The target is the lactose-specific IIa component of the PTS system from the Terrabacteria group.

Target sequence: MREEDYQISFEIIATAGDSKGYSMDAICDARKGDFESANEKLKEANQRLLQAHELQTDMIAKEAGGEQVPVNIILIHSQDHLTMANVAEELAEEMILLYKTIADLKTEIEEIKKKI

Starting binder sequence: MSFKEKPDALMKLVEAKMEYNKEVIEIMEKWVEEHADDSEEEIKMYKELVEESKEDYDELEELYEELKEIRNI

Backbone model:
Amino acid sequence: MREEDYQISFEIIATAGDSKGYSMDAICDARKGDFESANEKLKEANQRLLQAHELQTDMIAKEAGGEQVPVNIILIHSQDHLTMANVAEELAEEMILLYKTIADLKTEIEEIKKKI
Amino acid sequence: MSFKEKPDALMKLVEAKMEYNKEVIEIMEKWVEEHADDSEEEIKMYKELVEESKEDYDELEELYEELKEIRNI
Repeated sequence: MREEDYQISFEIIATAGDSKGYSMDAICDARKGDFESANEKLKEANQRLLQAHELQTDMIAKEAGGEQVPVNIILIHSQDHLTMANVAEELAEEMILLYKTIADLKTEIEEIKKKI
Repeated sequence: MSFKEKPDALMKLVEAKMEYNKEVIEIMEKWVEEHADDSEEEIKMYKELVEESKEDYDELEELYEELKEIRNI
């Protein structure tokens, strides 16, 4: 196994892990009603996720170009992290919208109460 | 999609990922038991994947219950 192939997989692991962390923190912020911070963290999550996918695409391009890319536990580990980061990002995006809707409805109810 | 239908869709996504993680955990734990004499480095990596999958499962379970509560609003 070449050291170069090792490094790319570790980069995917770290970058996908960072993305997942931002997504989960964004959900936490949305739960607290801090939608500005939640959306900022979702943006960071998206950037990290894009970076991880670019690394994966680079590995695919190397294989298609005739370079041997070893399948090993480190590569498998990186793909699991990438999958979880994708799921977490989708959940964060939709849950931010759900919490925002709840907060907006509560505000509308309070405004109605003031008028009666 | 209505406000109450969206949590149901997300709950299905979470449940599918939880089922996947549960199966991965079971398969990898069995692999570790069967290959205990193999490379110490490989076994360490499998164990780390198992632990991370368990942590993800717990987080997803919490999110599932949270979505369930939102649905009931």

All structures and effects on binding here are computed, not measured, and reflect how a structure prediction model judges the interface.

What does Glu66→Phe, in the binder's second helix, do to the starting design?

Prediction: Predicted affinity falls sharply. Glu66 forms a salt bridge with target Arg31 and a hydrogen bond to target Tyr99, while resting against Met95. A phenyl ring can supply neither polar interaction, which may be why the variant cannot be placed reliably on the target. The starting design remains the best design so far, against which the next trial is judged.

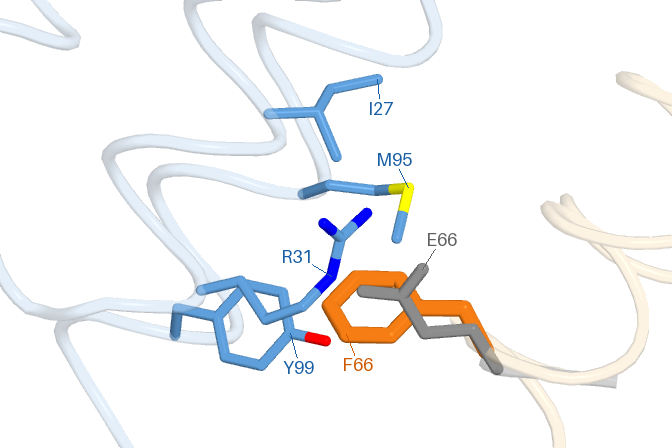
Glu66→Phe laid onto the earlier pose, with the old side chain gray, the new one orange, and target Ile27, Arg31, Met95 and Tyr99 blue. Only one of the repeated predictions is pictured each time, with dashes for its possible hydrogen bonds; the text goes by what most predictions agree on, which may be fewer bonds.

How does Lys6→Ile, early in the binder's first helix, affect binding?

Prediction: The substitution is predicted to impair binding severely. Lys6 pairs with target Glu94 and lies against target Leu98. Isoleucine is hydrophobic but shorter and uncharged, so the missing salt bridge is a likely cause. No dependable bound arrangement emerges, and Lys6 stays.

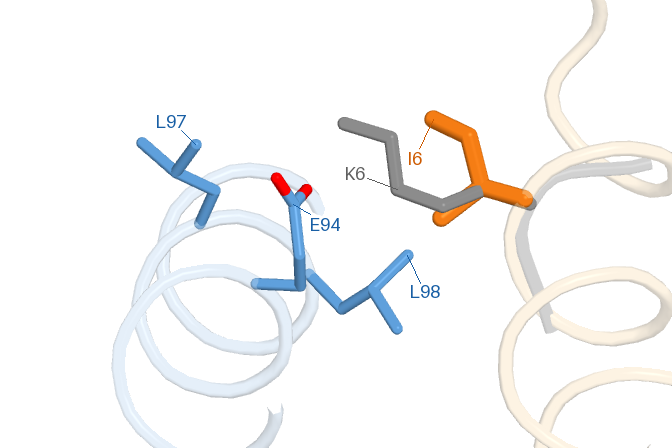
Lys6→Ile overlaid on the earlier pose, beside target Glu94, Leu97 and Leu98.

What follows from Leu49→Phe in the binder's second helix?

Prediction: Predicted affinity rises. Leu49 touches only Asp80 of the target, whereas Phe49 also reaches Ile73 and His77. The broad aromatic ring seems to cover surface that leucine leaves open. This variant becomes the best design so far, and Phe49 is carried forward.

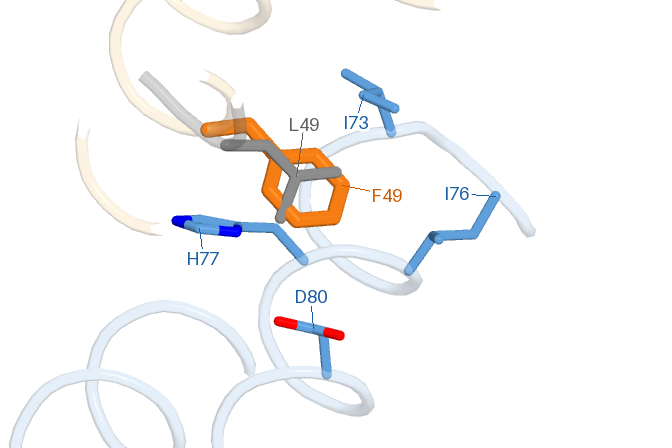
Leu49→Phe with target Ile73, Ile76, His77 and Asp80.

Does Glu59→Asp, farther along the same helix, change anything?

Prediction: Predicted binding is essentially unchanged. Both acids form a salt bridge with target Lys20 and touch target Met24, suggesting that either length can deliver the charge. Binder Phe49 picks up a contact with target Ile76 to no clear benefit, and the design keeps Glu59.

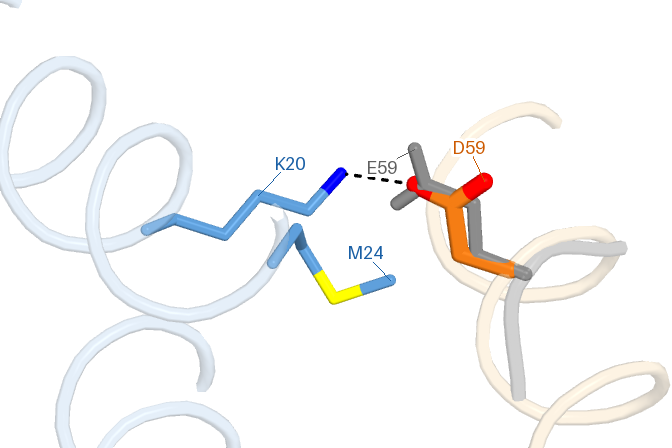
Glu59→Asp with target Lys20 and Met24.

What happens with Phe3→Ala, near the binder's amino terminus?

Prediction: The predicted effect is strongly negative. Phe3 sits against a largely hydrophobic patch made by target Leu98, Thr101 and Ile102. Alanine's methyl group is probably too small to cover it, and the variant's position on the target becomes uncertain. Phe3 is retained.

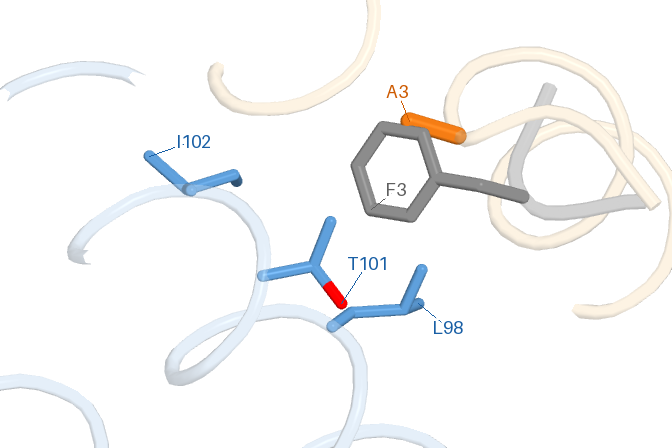
Phe3→Ala with target Leu98, Thr101 and Ile102.

How does the binder respond to Glu66→Lys?

Prediction: Predicted binding is greatly reduced. The glutamate that pairs with target Arg31 and hydrogen-bonds to Tyr99 gives way to a positive side chain, which would be expected to repel the arginine. That remains an inference, since the variant yields no trustworthy complex to inspect. Glu66 stays.

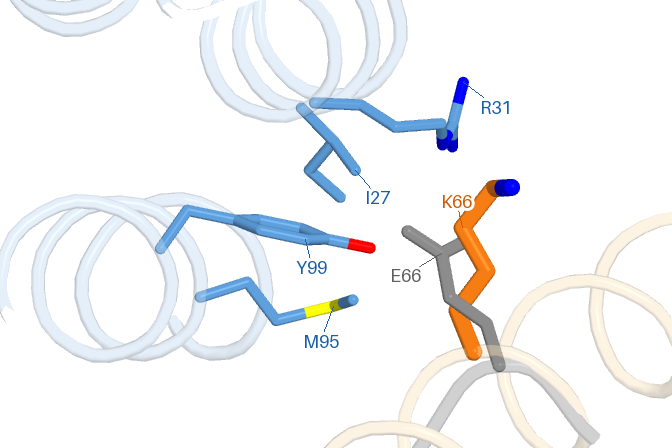
Glu66→Lys superimposed on the earlier pose, near target Ile27, Arg31, Met95 and Tyr99.

What about Glu66→Gln at the same position?

Prediction: This substitution is predicted to diminish binding sharply, and it is set aside. Glutamine has nearly the shape of glutamate and could in principle still hydrogen-bond to target Tyr99, yet the binder finds no well-defined placement. This points to the negative charge facing target Arg31 as the feature that matters.

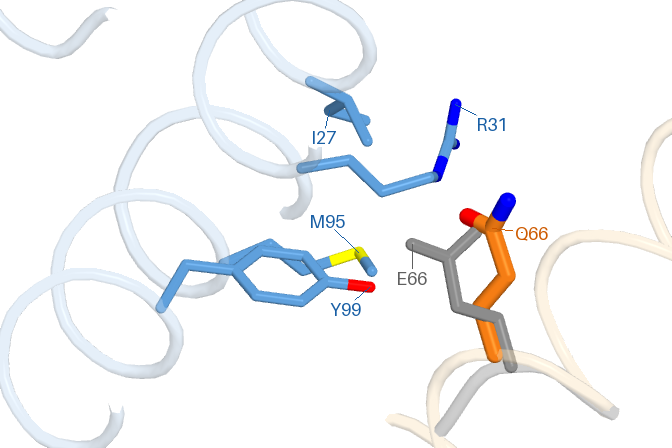
Glu66→Gln laid onto the earlier pose, with target Ile27, Arg31, Met95 and Tyr99.

What is the effect of Lys17→Trp in the binder's first helix?

Prediction: Predicted affinity falls steeply. In the best design so far, Lys17 forms a salt bridge with target Asp80 and touches Thr83 and Met84. Tryptophan gives up that bridge and spreads over target Lys20, Met84, Val87, Ala88 and Leu91. Binder Tyr20 and Tyr46 gain contacts, but binder Lys6 and Pro7 lose target Leu98, and Leu10 loses target Leu91. The bulky ring may unseat the start of the helix, so Lys17 stays.

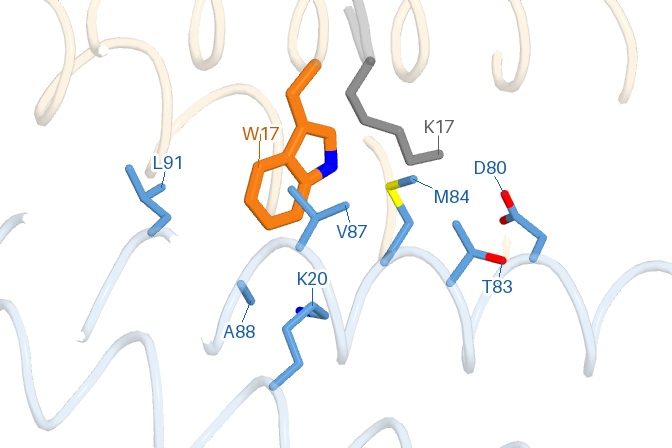
Lys17→Trp among target Lys20, Asp80, Thr83, Met84, Val87, Ala88 and Leu91.

How does the binder fare with Glu66→Ile?

Prediction: The predicted effect is heavily negative, and the bound arrangement is left in doubt. Isoleucine might suit target Met95, but it cannot replace the polar links to Arg31 and Tyr99. Like phenylalanine, lysine and glutamine, it lacks a negative charge, the simplest explanation for their shared outcome. Glu66 is kept.

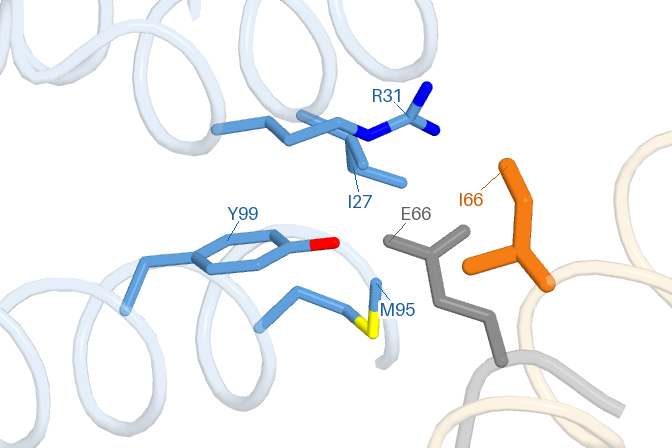
Glu66→Ile with target Ile27, Arg31, Met95 and Tyr99.

What does Glu55→Gln do in the binder's second helix?

Prediction: It is predicted to improve binding. Neither side chain makes a lasting contact with the target, so local contacts do not explain the gain. Elsewhere, binder Lys17 adds a hydrogen bond to target Thr83, Val24 meets target Asp80 and Trp31 meets target Asn72, while Glu52 loses its hydrogen bond to target His81. Removing a charge may subtly alter how the helices sit. Gln55 joins Phe49 in the best design so far.

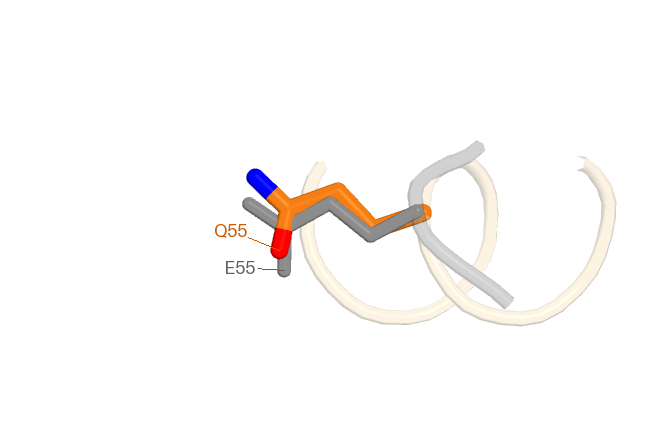
Glu55→Gln, with no target residue near enough to be drawn.

What comes of Glu52→Gly, a turn earlier in that helix?

Prediction: Predicted binding is much reduced. Glu52 hydrogen-bonds to target His77 and lies against both His77 and His81, whereas glycine holds no persistent contact. Binder Leu13 also parts from target Glu90, and Lys17 from target Thr83. Besides removing the side chain, glycine may weaken the helix by making its backbone more flexible. Glu52 remains.

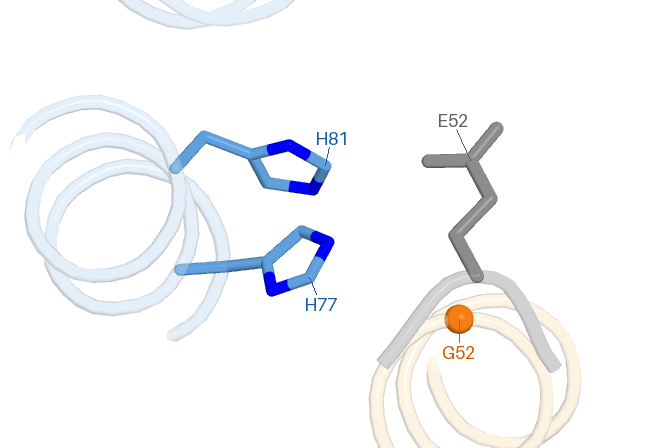
Glu52→Gly with target His77 and His81.

How does Lys17→Arg affect the binder?

Prediction: Predicted affinity falls. Arginine preserves the salt bridge to target Asp80 and the hydrogen bond to Thr83, but of lysine's packing against Thr83, Met84 and Val87, only that with Met84 survives. Binder Val24 and Trp31 lose contacts, although Tyr20, Met45 and Phe49 gain some. Charge alone seems insufficient here, and the slimmer lysine, which may fit better, is kept.

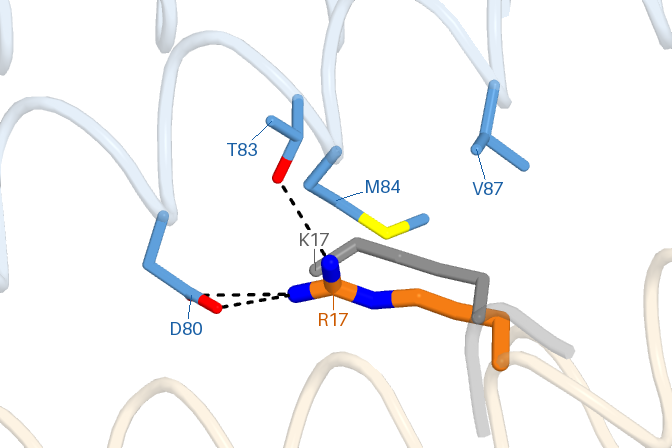
Lys17→Arg with target Asp80, Thr83, Met84 and Val87.

What results from Leu13→Ala in the binder's first helix?

Prediction: The substitution is predicted to impair binding greatly. Leu13 leans on target Val87 and Glu90, and alanine probably cannot reach them. The modelled complex becomes unreliable, and the design retains Leu13.

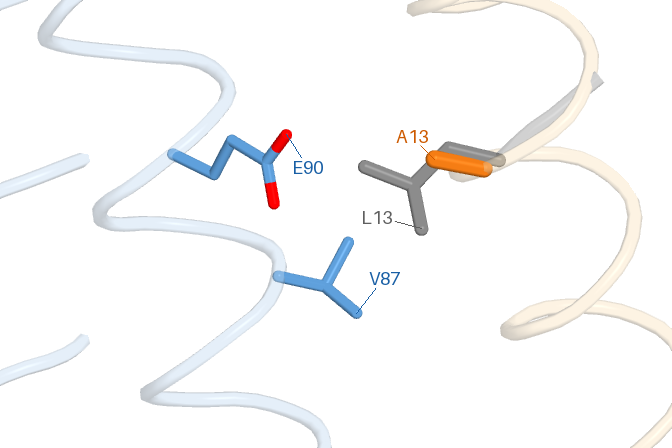
Leu13→Ala overlaid on the earlier pose, beside target Val87 and Glu90.

What happens when the binder carries Phe49→Met?

Prediction: The predicted effect is negative. In the best design so far, Phe49 nestles against target Ile13, Ile74 and His77, whereas methionine touches target Ile73 and His77. Binder Tyr20 and Glu52 gain hydrogen bonds, but Lys17 loses its salt bridge to target Asp80, and Val24 and Trp31 lose contacts. Taken with the earlier leucine, this suggests that a flat ring suits the site better than an aliphatic chain. Phe49 stays.

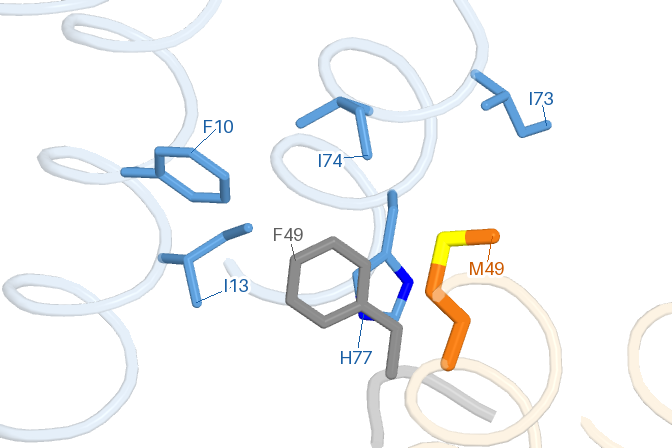
Phe49→Met with target Phe10, Ile13, Ile73, Ile74 and His77.

What is the outcome of Lys6→Val in the binder?

Prediction: Predicted affinity falls a long way, and no clear binding position emerges. Like isoleucine, valine cannot reproduce lysine's salt bridge with target Glu94. Both also branch close to the backbone, which helices tend to disfavor, so lost charge and altered shape cannot be separated as causes. Lys6 is kept.

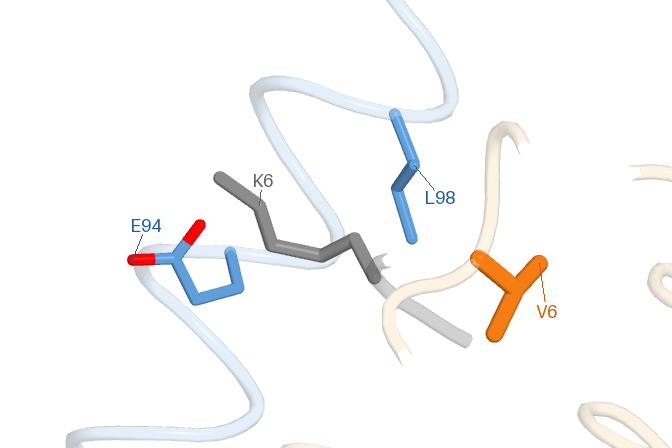
Lys6→Val superimposed on the earlier pose, with target Glu94 and Leu98.

How does Leu10→Ala, a turn along the binder's first helix, affect binding?

Prediction: It is predicted to diminish binding severely. Leu10 fits against target Leu91 and Glu94. Trimming it to a methyl group probably leaves a gap between the helices, although the variant's placement is too uncertain to show this. Leu10 remains.

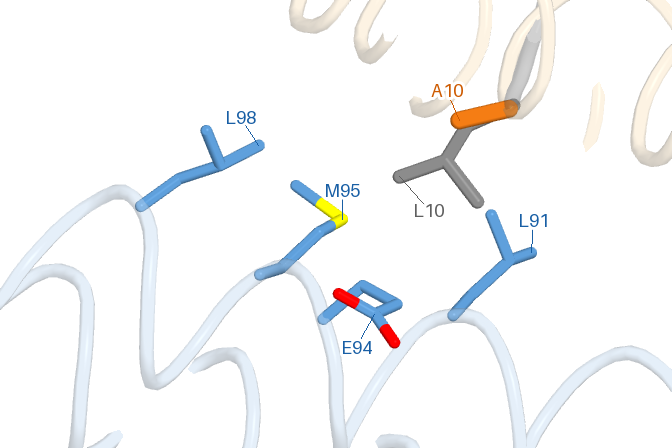
Leu10→Ala laid onto the earlier pose, near target Leu91, Glu94, Met95 and Leu98.

What does Asp56→Val do in the middle of the binder's second helix?

Prediction: Predicted binding is sharply reduced. Asp56 forms a salt bridge with target Lys20 and touches Met84, while sitting close to the like charge of target Asp80. With valine, the binder adopts a different pose, in which this position meets target Met95, Leu98 and Tyr99. The bridge may help set the binder's alignment, outweighing any repulsion from Asp80. Asp56 stays.

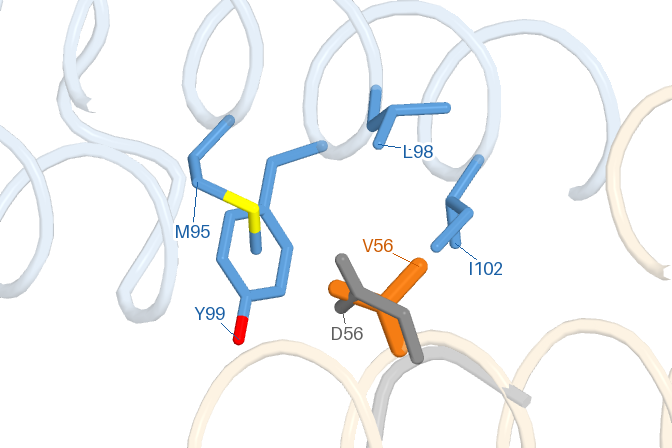
Asp56→Val with the old binder laid onto the new pose, beside target Met95, Leu98, Tyr99 and Ile102.

What follows from Met28→Glu, late in the binder's first helix?

Prediction: The substitution is predicted to boost binding. Met28 rests against target Ile73 and His77. Glutamate keeps the Ile73 contact and hydrogen-bonds to His77, plausibly because a carboxylate is a good partner for a histidine ring. Binder Glu52 also regains its hydrogen bond to target His81, while those from Lys17 to target Thr83 and from Ser53 to target Asp80 disappear. Glu28 is carried into the best design so far.

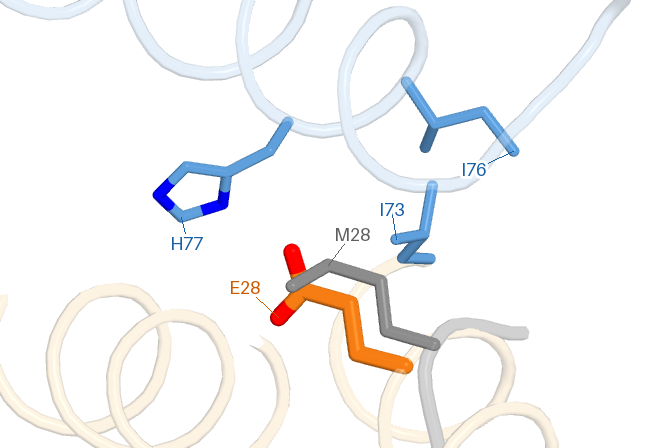
Met28→Glu with target Ile73, Ile76 and His77.

How does the binder respond to Leu13→Ile?

Prediction: Predicted binding is about the same. Isoleucine only grazes target Val87 and Glu90, which leucine contacts more fully. Set beside the alanine trial, this suggests that hydrophobic bulk matters more here than exact branching. With no clear gain, Leu13 is retained.

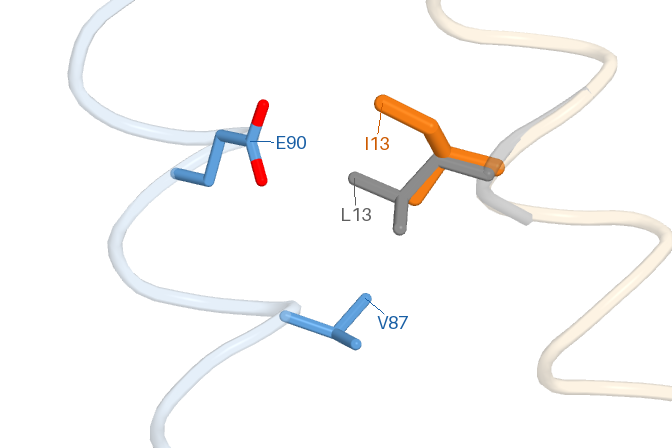
Leu13→Ile with target Val87 and Glu90.

The best design overall combines Leu49→Phe, Glu55→Gln and Met28→Glu. Its predicted binding is greatly improved over the starting design, and its interface is modelled with confidence.

Final binder sequence: MSFKEKPDALMKLVEAKMEYNKEVIEIEEKWVEEHADDSEEEIKMYKEFVEESKQDYDELEELYEELKEIRNI

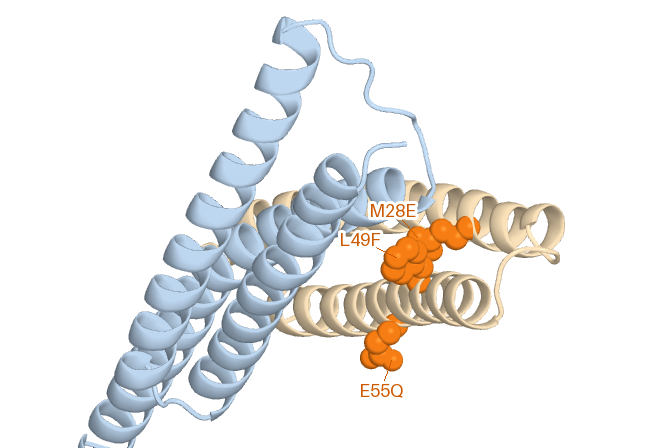
The whole final complex, with the target pale blue, the binder pale orange, and the substituted Glu28, Phe49 and Gln55 side chains as orange spheres.

Against this target, the predictions favor a pair of helices that combine substantial hydrophobic side chains with well-placed charges. On the binder's first helix, Phe3 covers target Leu98, Thr101 and Ile102, Leu10 meets target Leu91, and leucine or isoleucine at position 13 faces target Val87. On the second, position 49 does better as phenylalanine than as leucine or methionine, lying against target Ile13, Ile73, Ile74 and His77.

The favored charges mirror the target's own: binder Lys6 faces target Glu94, Lys17 faces Asp80, Glu66 faces Arg31, and Asp56 and either acid at position 59 face Lys20. Binder Glu28 and Glu52 supply hydrogen bonds to the target's histidine patch at His77 and His81. Glutamine is preferred to glutamate at position 55, though it has no steady partner on the target.

The predictions argue against shrinking binder positions 3, 10 or 13 to alanine, placing glycine at 52, or enlarging Lys17 to arginine or tryptophan. They also disfavor trading the salt bridges at 6, 17, 56 or 66 for hydrophobic side chains, and at position 66 even the closely related glutamine is best avoided.